Biochemist: The target is the LexA repressor from Actinomadura: MDWAKIIKGRALIRAEVTGASMLPALRPGDRLVVLSGGDVAAGDLVVARRPDDPETVIVKRATFRDGDGWWLESDNQDAPGRRDSWDFGAVPDGRVLGRAVARYRPLRRVGLLRRARR

The starting nanobody, numbered sequentially, is: QVQLVETGGGLVQAGGSLRLSCATSGFPGNVALVGWYRQAPGKERELVASILFTGIPNYADSVKGRFTISRDNAKNTISLEMNSLKPDDTAVYYCNIIIISEGDEDNWGQGTQVTVSS

Predicted complex (target, then binder):
Amino acid sequence: MDWAKIIKGRALIRAEVTGASMLPALRPGDRLVVLSGGDVAAGDLVVARRPDDPETVIVKRATFRDGDGWWLESDNQDAPGRRDSWDFGAVPDGRVLGRAVARYRPLRRVGLLRRARR
Amino acid sequence: QVQLVETGGGLVQAGGSLRLSCATSGFPGNVALVGWYRQAPGKERELVASILFTGIPNYADSVKGRFTISRDNAKNTISLEMNSLKPDDTAVYYCNIIIISEGDEDNWGQGTQVTVSS
Repeated sequence: MDWAKIIKGRALIRAEVTGASMLPALRPGDRLVVLSGGDVAAGDLVVARRPDDPETVIVKRATFRDGDGWWLESDNQDAPGRRDSWDFGAVPDGRVLGRAVARYRPLRRVGLLRRARR
Repeated sequence: QVQLVETGGGLVQAGGSLRLSCATSGFPGNVALVGWYRQAPGKERELVASILFTGIPNYADSVKGRFTISRDNAKNTISLEMNSLKPDDTAVYYCNIIIISEGDEDNWGQGTQVTVSS
């Protein structure tokens, strides 16, 4: 039985991390539960389409709201080939697919993905 | 808050079987993952079996083929059927539910002791 549910205009979807730009919080190969819709807050892990290359889906950290969008940053600024809002500016709300809220794989690192703290 | 109560633990000989049960106060519609964890003395709590919101189960390698996780929404229970038990399975077993909500606090019960004698 498929337990995916639509929760009042929201949906749970799956994503896989494919790069090193969010180390150490997310590792390549991590499998994530993404909640589409709802409000983004500073410190959330955000899944979005890149504004300069909409075919590319990224996961980044929301740092601050900028107009009708969010400034999204890589946690690992040393990652080769990383791109974030320092490269393409704020990501409009219309490009945001959702928040990464839990990791479900690998099994030993299953758990909630909490908002970043100082 | 979802309340969790684990039962079904006990003392069993190696090769034996036990069925653990987790009574819950309910399954809110925003459940991402349900799981059984265990903690042996001096070790960290580890996830041994899980069911994703899609219904897909996942098992730690150490228990594959021996343990079966199931979820009964009508009875608000999560079960762990444990067969071919080994002394290394000795631990306190906990159930847990990862809930995607504004109150994403830890939902741990007191656990149930499983002791496997050689």

Structural biologist: Every structure and change in binding discussed here is computed rather than measured.

Biochemist: Does T54S/D104I make the nanobody a weaker binder than our reference, the starting design?

Structural biologist: Yes, it is predicted to be weaker. The binder's Asp104, in CDR3, rests against target Leu112 and makes a backbone hydrogen bond to target Arg114, while Thr54 in CDR2 only grazes the target's Trp3 and Ala4. The mutant has no reliable pose, and neither swap can be blamed alone.

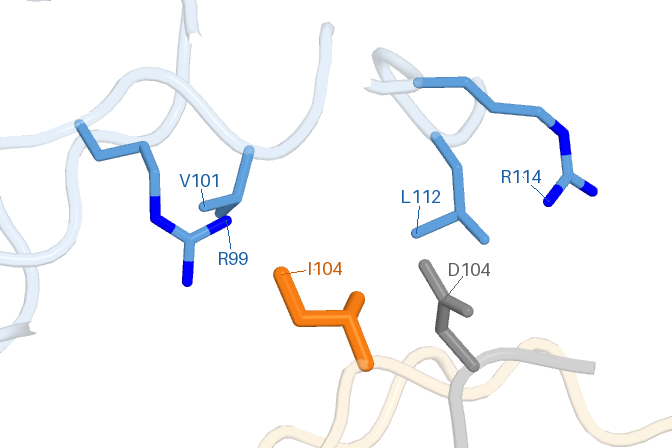
D104I near target Arg99, Val101, Leu112 and Arg114, with the old side chain gray, the new one orange and target residues blue. The close-ups each come from a single predicted structure, whose polar contacts are dashed; the text goes by what most predictions agree on, which may be fewer bonds.

Biochemist: Compare L33I/I100V with the reference: which binds more tightly?

Structural biologist: The mutant, by prediction, so it becomes the reference. Ile33 in CDR1 keeps leucine's contacts with target Tyr104 and Val110. The smaller Val100 in CDR3 still meets target Val101 and adds Leu35. Both remain hydrophobic, which suggests a better fit of shape, though either swap could be responsible.

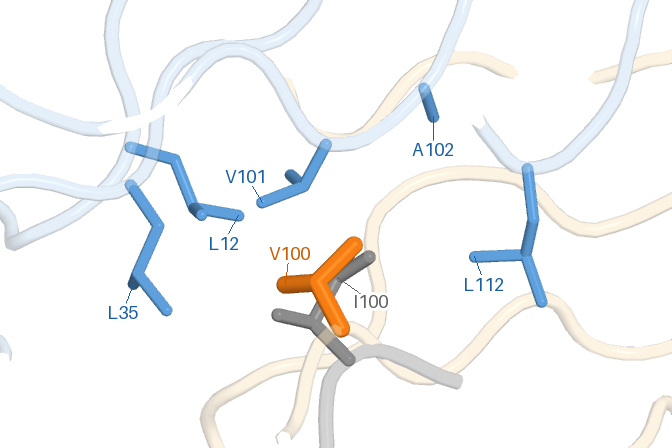
I100V among target Leu12, Leu35, Val101 and Leu112.

Biochemist: Estimate whether A32M/F53W improves, impairs or maintains binding.

Structural biologist: It likely impairs it severely. The binder's Phe53 nestles against target Leu12, Ile13, Arg14 and Val33, and its Ala32 shares that valine. Enlarging both may overcrowd the patch, but the mutant cannot be placed with enough certainty to tell.

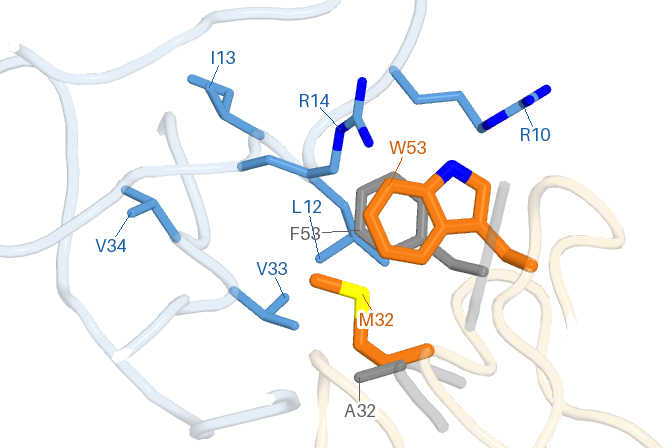
A32M/F53W laid onto the reference pose, by target Leu12, Ile13, Arg14 and Val33.

Biochemist: How would E105S change the interaction?

Structural biologist: It is expected to strengthen it, and the swap is carried forward. Glu105 in CDR3 has no lasting contact, and serine merely brushes target Leu112, so the contacts do not explain the gain.

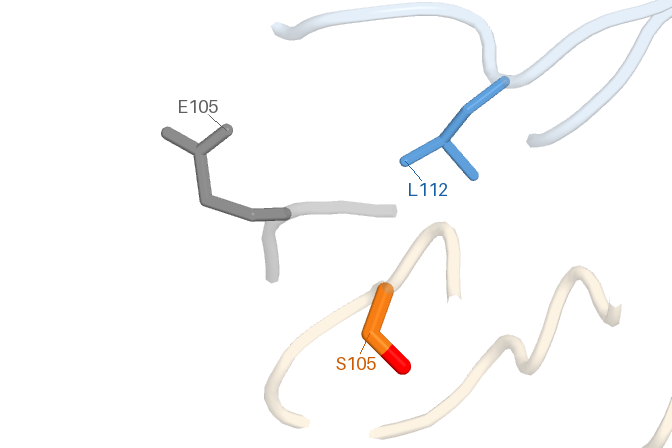
E105S beside target Leu112, with the old binder laid onto the new pose.

Biochemist: How would you describe the impact of F27W/N30M on binding?

Structural biologist: Negative, most likely. In CDR1, Trp27 reaches target Asp2, where phenylalanine had no steady partner. The binder's Met30 keeps asparagine's contacts with target Ile7 and Leu12 and adds Ala4, Arg10, Ala11 and Leu35. But the pose moves: binder Arg71 meets target Trp3, and binder Asp104 loses the salt bridge to target Arg99 that it has in the reference. The new contacts apparently do not repay that rearrangement.

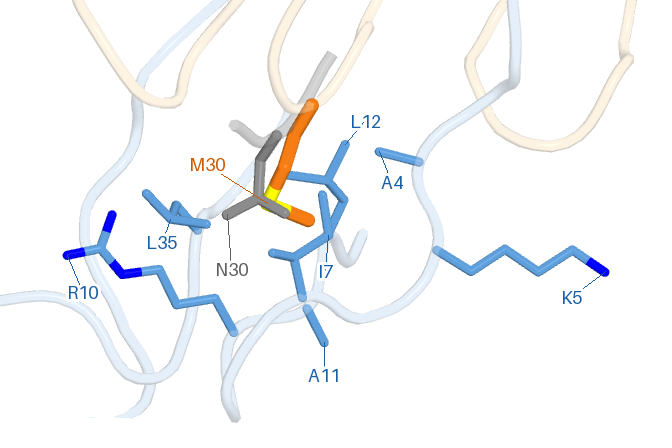
N30M among target Ala4, Ile7, Arg10, Ala11, Leu12 and Leu35.

Biochemist: Would V31F/F53W weaken binding?

Structural biologist: Yes, greatly, in the prediction, and no dependable pose emerges. The binder's Val31 only skims target Leu12, yet that need not mean there is room for a ring. Both mutants carrying Trp53 fare badly, which casts suspicion on the larger indole without isolating it.

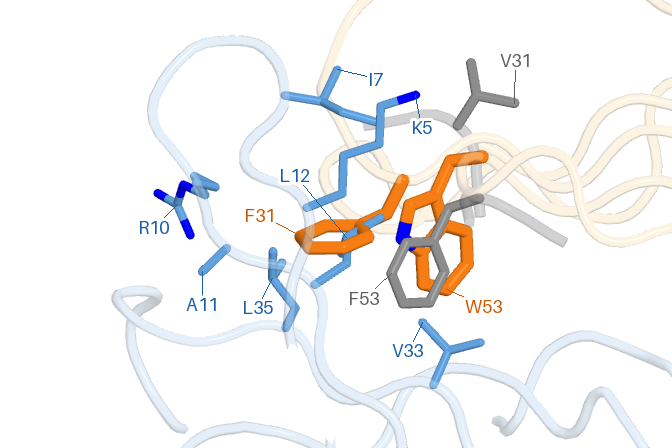
V31F/F53W laid onto the reference pose, by target Ile7, Leu12, Val33 and Leu35.

Biochemist: Which holds the target more tightly, D104S or the reference?

Structural biologist: The reference, by a wide predicted margin. The binder's Asp104 pairs with target Arg99 and leans on Leu112, whereas serine, shorter and uncharged, keeps neither contact. Binder Asn30 also loses target Leu12. This single swap suggests that the aspartate anchors CDR3.

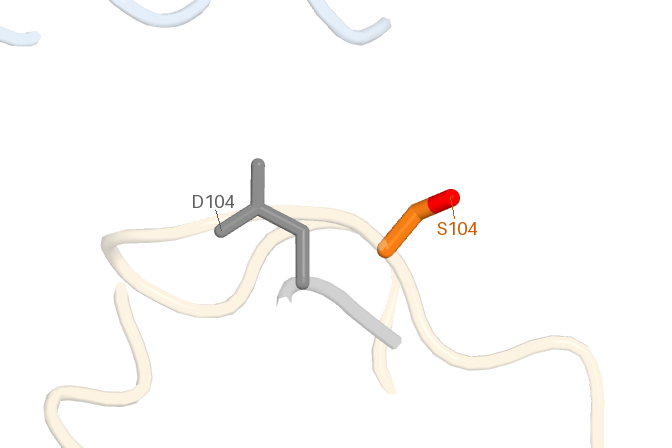
D104S, with the old binder laid onto the new pose.

Biochemist: Would you expect S101G to improve, impair or maintain binding?

Structural biologist: To impair it badly, with no trustworthy pose predicted. Ser101 in CDR3 makes only glancing contact with target Leu35 and Arg99, which hardly explains so large a loss. Glycine may make the loop too flexible to hold its neighbours in place.

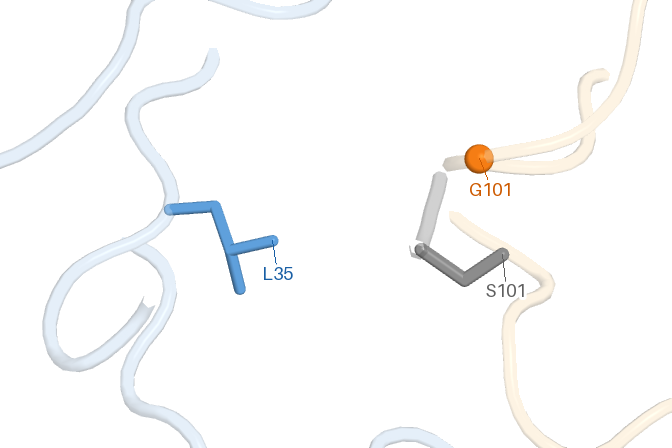
S101G beside target Leu35.

Biochemist: What would S50F/D104F do to the interaction?

Structural biologist: It is predicted to weaken it sharply, leaving the pose uncertain. Phenylalanine cannot replace the salt bridge from binder Asp104 to target Arg99. The binder's small Ser50, just within reach of target Leu107, may also lack space for a ring.

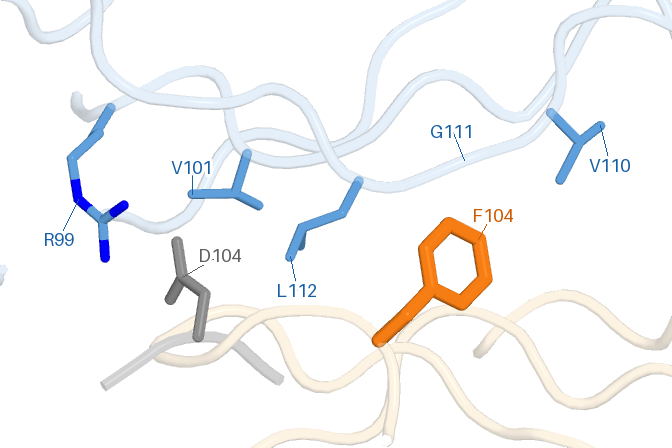
D104F laid onto the reference pose, by target Arg99, Val101 and Leu112.

Biochemist: What is the impact of F53I/S101W?

Structural biologist: Strongly negative, most likely, and the mutant finds no convincing placement. Isoleucine lacks the flat ring that binder Phe53 lays against the target strand from Leu12 to Arg14, and tryptophan adds considerable bulk at binder position 101. Either could do the damage.

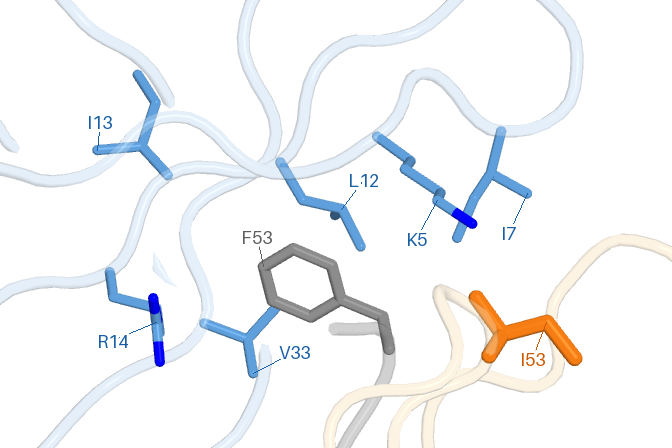
F53I among target Leu12, Ile13, Arg14 and Val33.

Biochemist: Can you tell me whether T54I gives a weaker binder?

Structural biologist: Yes, a much weaker one, as modelled. The binder's Thr54 lightly touches target Arg14 in the reference. Isoleucine settles on target Leu12 instead, while binder Asn30 loses that leucine and binder Asp104 loses target Leu112. The new hydrophobic contact seems to come at the expense of existing ones.

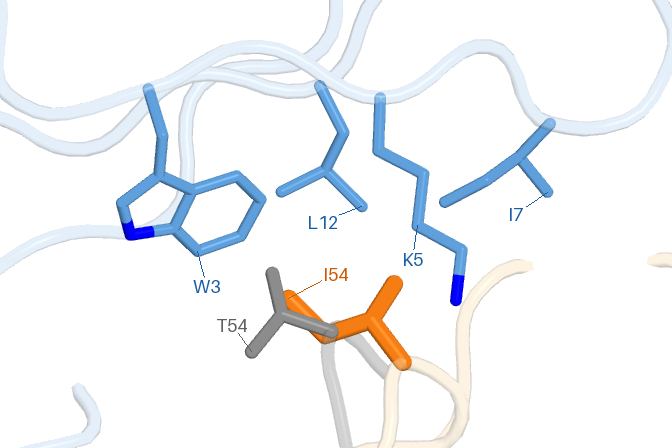
T54I near target Trp3, Lys5, Ile7 and Leu12, with the old binder laid onto the new pose.

Biochemist: Between G29D/T54M and the reference, which binds more tightly?

Structural biologist: The predictions favor the reference by far. Binder Asp29 grazes target Lys5 and Ile7, where glycine had no stable contact, and binder Met54 brushes target Ala4 instead of Arg14. Meanwhile the binder's Asn30 comes off target Leu12, and its Phe53 off target Arg14. That looks like trading firm packing for marginal contacts.

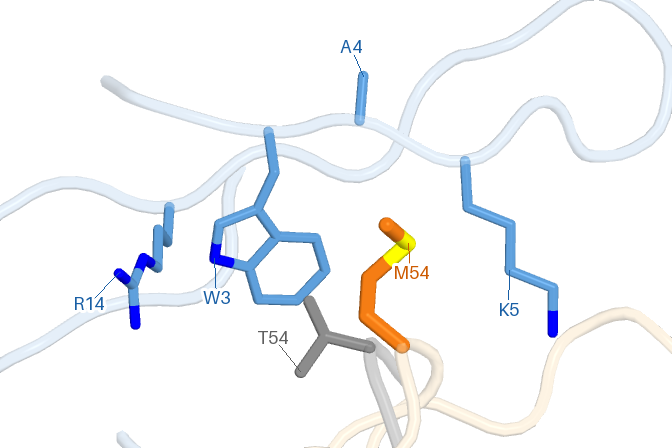
T54M near target Trp3, Ala4, Lys5 and Arg14.

Biochemist: Does N30I/T54D improve, impair or maintain binding?

Structural biologist: It likely improves it, and both swaps join the reference. Binder Ile30 keeps asparagine's partners, target Ile7 and Leu12, but offers them a hydrophobic surface. Binder Asp54 turns a faint contact with target Arg14 into a salt bridge. Both make chemical sense, and their contributions cannot be separated.

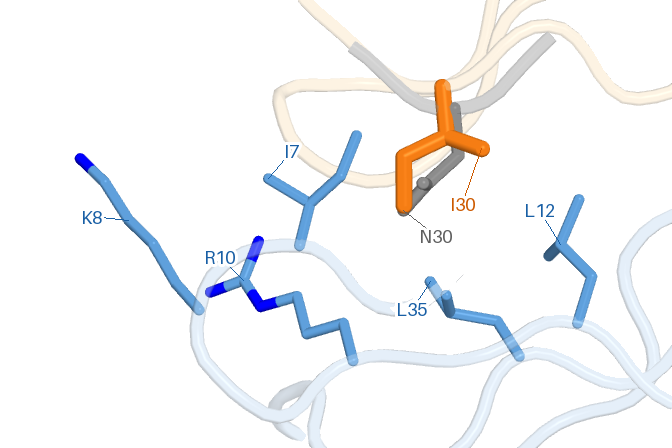
N30I among target Ile7, Arg10, Leu12 and Leu35.

Biochemist: How would L52Y alter the interaction?

Structural biologist: It is expected to weaken it greatly. Leucine and tyrosine at this CDR2 position both lie against target Arg14 and Tyr104, so the contacts leave the loss unexplained. Perhaps the longer, more rigid side chain fits that space poorly.

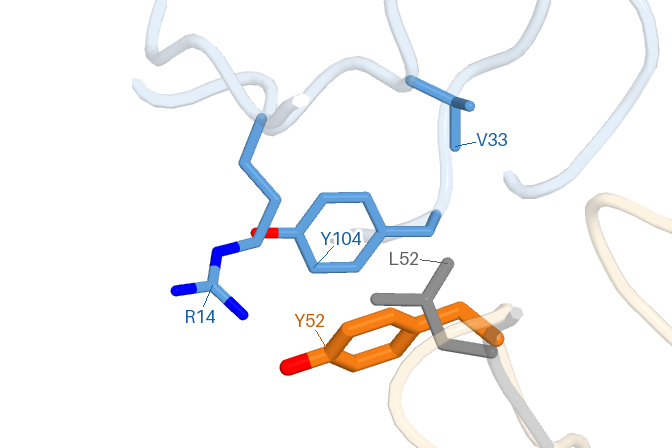
L52Y beside target Arg14, Val33 and Tyr104.

Biochemist: How would you describe the effect of D54Y/S101F?

Structural biologist: Very negative, most likely, with no credible pose. In the reference, binder Asp54 pairs with target Arg14, and binder Ser101 now hydrogen-bonds to target Arg10. The swaps remove the charge from one site and the hydroxyl from the other, plausibly costing both arginines these partners.

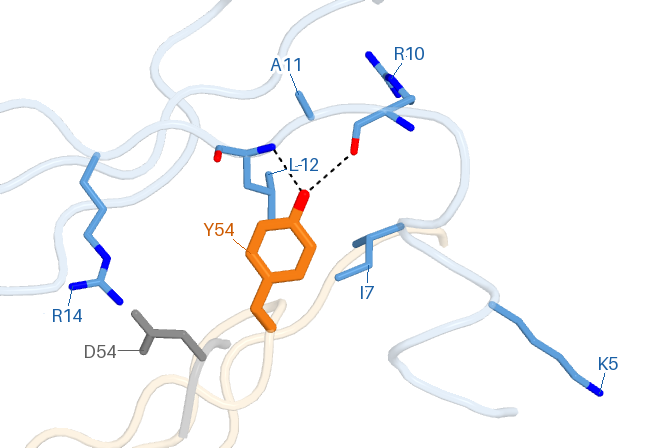
D54Y near target Ile7, Arg10, Leu12 and Arg14.

Biochemist: Is I98V/D104I a weaker binder?

Structural biologist: Yes, far weaker by prediction. Binder Val98 keeps target Leu112 but no longer reaches Gly111. Binder Ile104 meets target Val101 and Leu112 but gives up the Arg99 salt bridge. Elsewhere, binder Val100 picks up target Leu35, a contact the current reference lacks, while binder Ile33 loses target Tyr104 and Val110. Hydrophobic packing seems a poor substitute for the aspartate's charge.

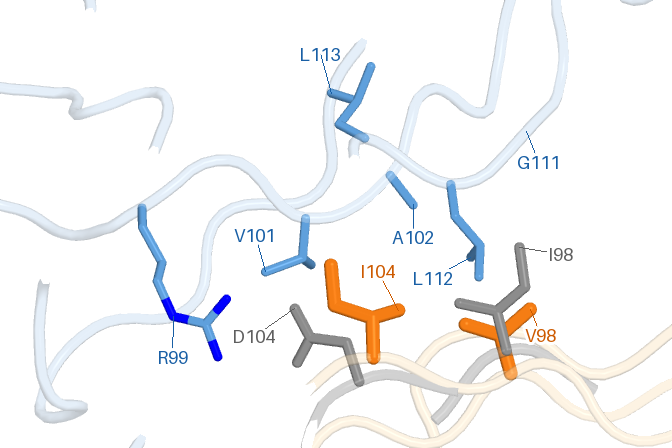
I98V/D104I among target Arg99, Val101, Gly111 and Leu112.

Biochemist: Compare N58W with the reference: which is tighter?

Structural biologist: The reference, as computed. Asparagine and tryptophan at this CDR2 position both rest on target Leu107, so the extra bulk finds no new partner. The contacts do not show why it does worse.

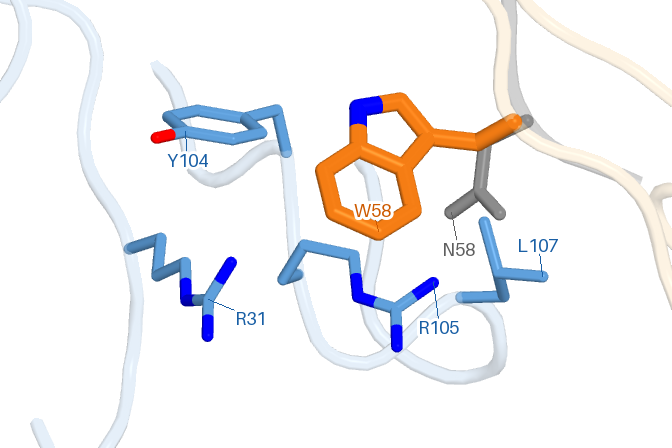
N58W near target Arg31, Tyr104, Arg105 and Leu107.

Biochemist: What is your estimate for I98L: improved, impaired or maintained binding?

Structural biologist: Likely impaired. Binder Leu98 still contacts target Gly111 and Leu112, but binder Asp104 switches its salt bridge from target Arg99 to Arg114, and binder Ile33 loses target Val33. Moving a side-chain branch may be enough to nudge CDR3 out of position.

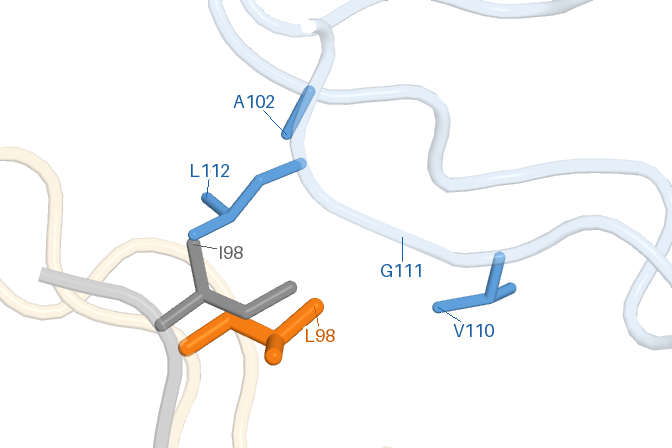
I98L among target Ala102, Val110, Gly111 and Leu112.

Biochemist: Which design comes out best overall?

Structural biologist: The one carrying N30I/L33I/T54D/I100V/E105S, which has a confidently modelled interface and is predicted to bind far better than the start: QVQLVETGGGLVQAGGSLRLSCATSGFPGIVAIVGWYRQAPGKERELVASILFDGIPNYADSVKGRFTISRDNAKNTISLEMNSLKPDDTAVYYCNIIIVSEGDSDNWGQGTQVTVSS

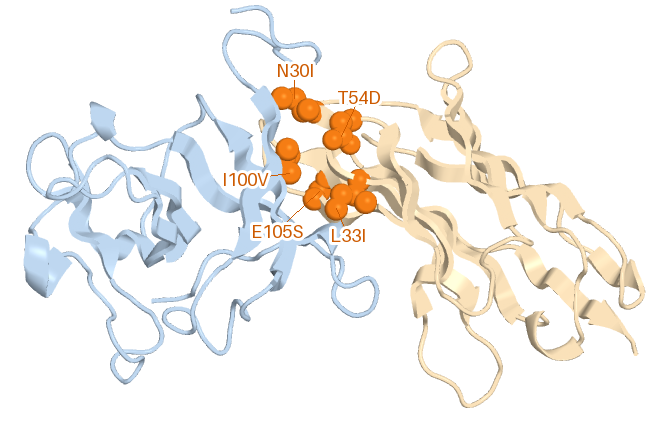
The final complex, with the target pale blue, the binder pale orange and side chains that differ from the start as orange spheres.

Biochemist: So what does this target want from a binder?

Structural biologist: The predictions favor closely fitted hydrophobic side chains. Binder Phe53 covers target Leu12, Ile13, Arg14 and Val33, with binder Leu52 against target Arg14 and Tyr104. In CDR1, Ile30 meets target Ile7 and Leu12, while the loop's Ile33 meets target Val33, Tyr104 and Val110. Framework Leu47 lies on target Leu107 and Val110, and CDR3's Ile98 and Val100 cover target Gly111, Leu112 and Val101.

They also favor acidic or small polar partners for the target's arginines: binder Asp104 for Arg99, binder Asp54 for Arg14, and binder Ser101 and Glu102 for Arg10.

On the binder, they argue against removing the charge at 104, or placing hydrophobic residues at 54, glycine at 101, leucine at 98 or aromatics at 52 and 58. Replacing Phe53 or enlarging Ser101 also looks risky, though those changes appear only alongside other swaps. Matching shape and charge seems to matter more here than adding bulk.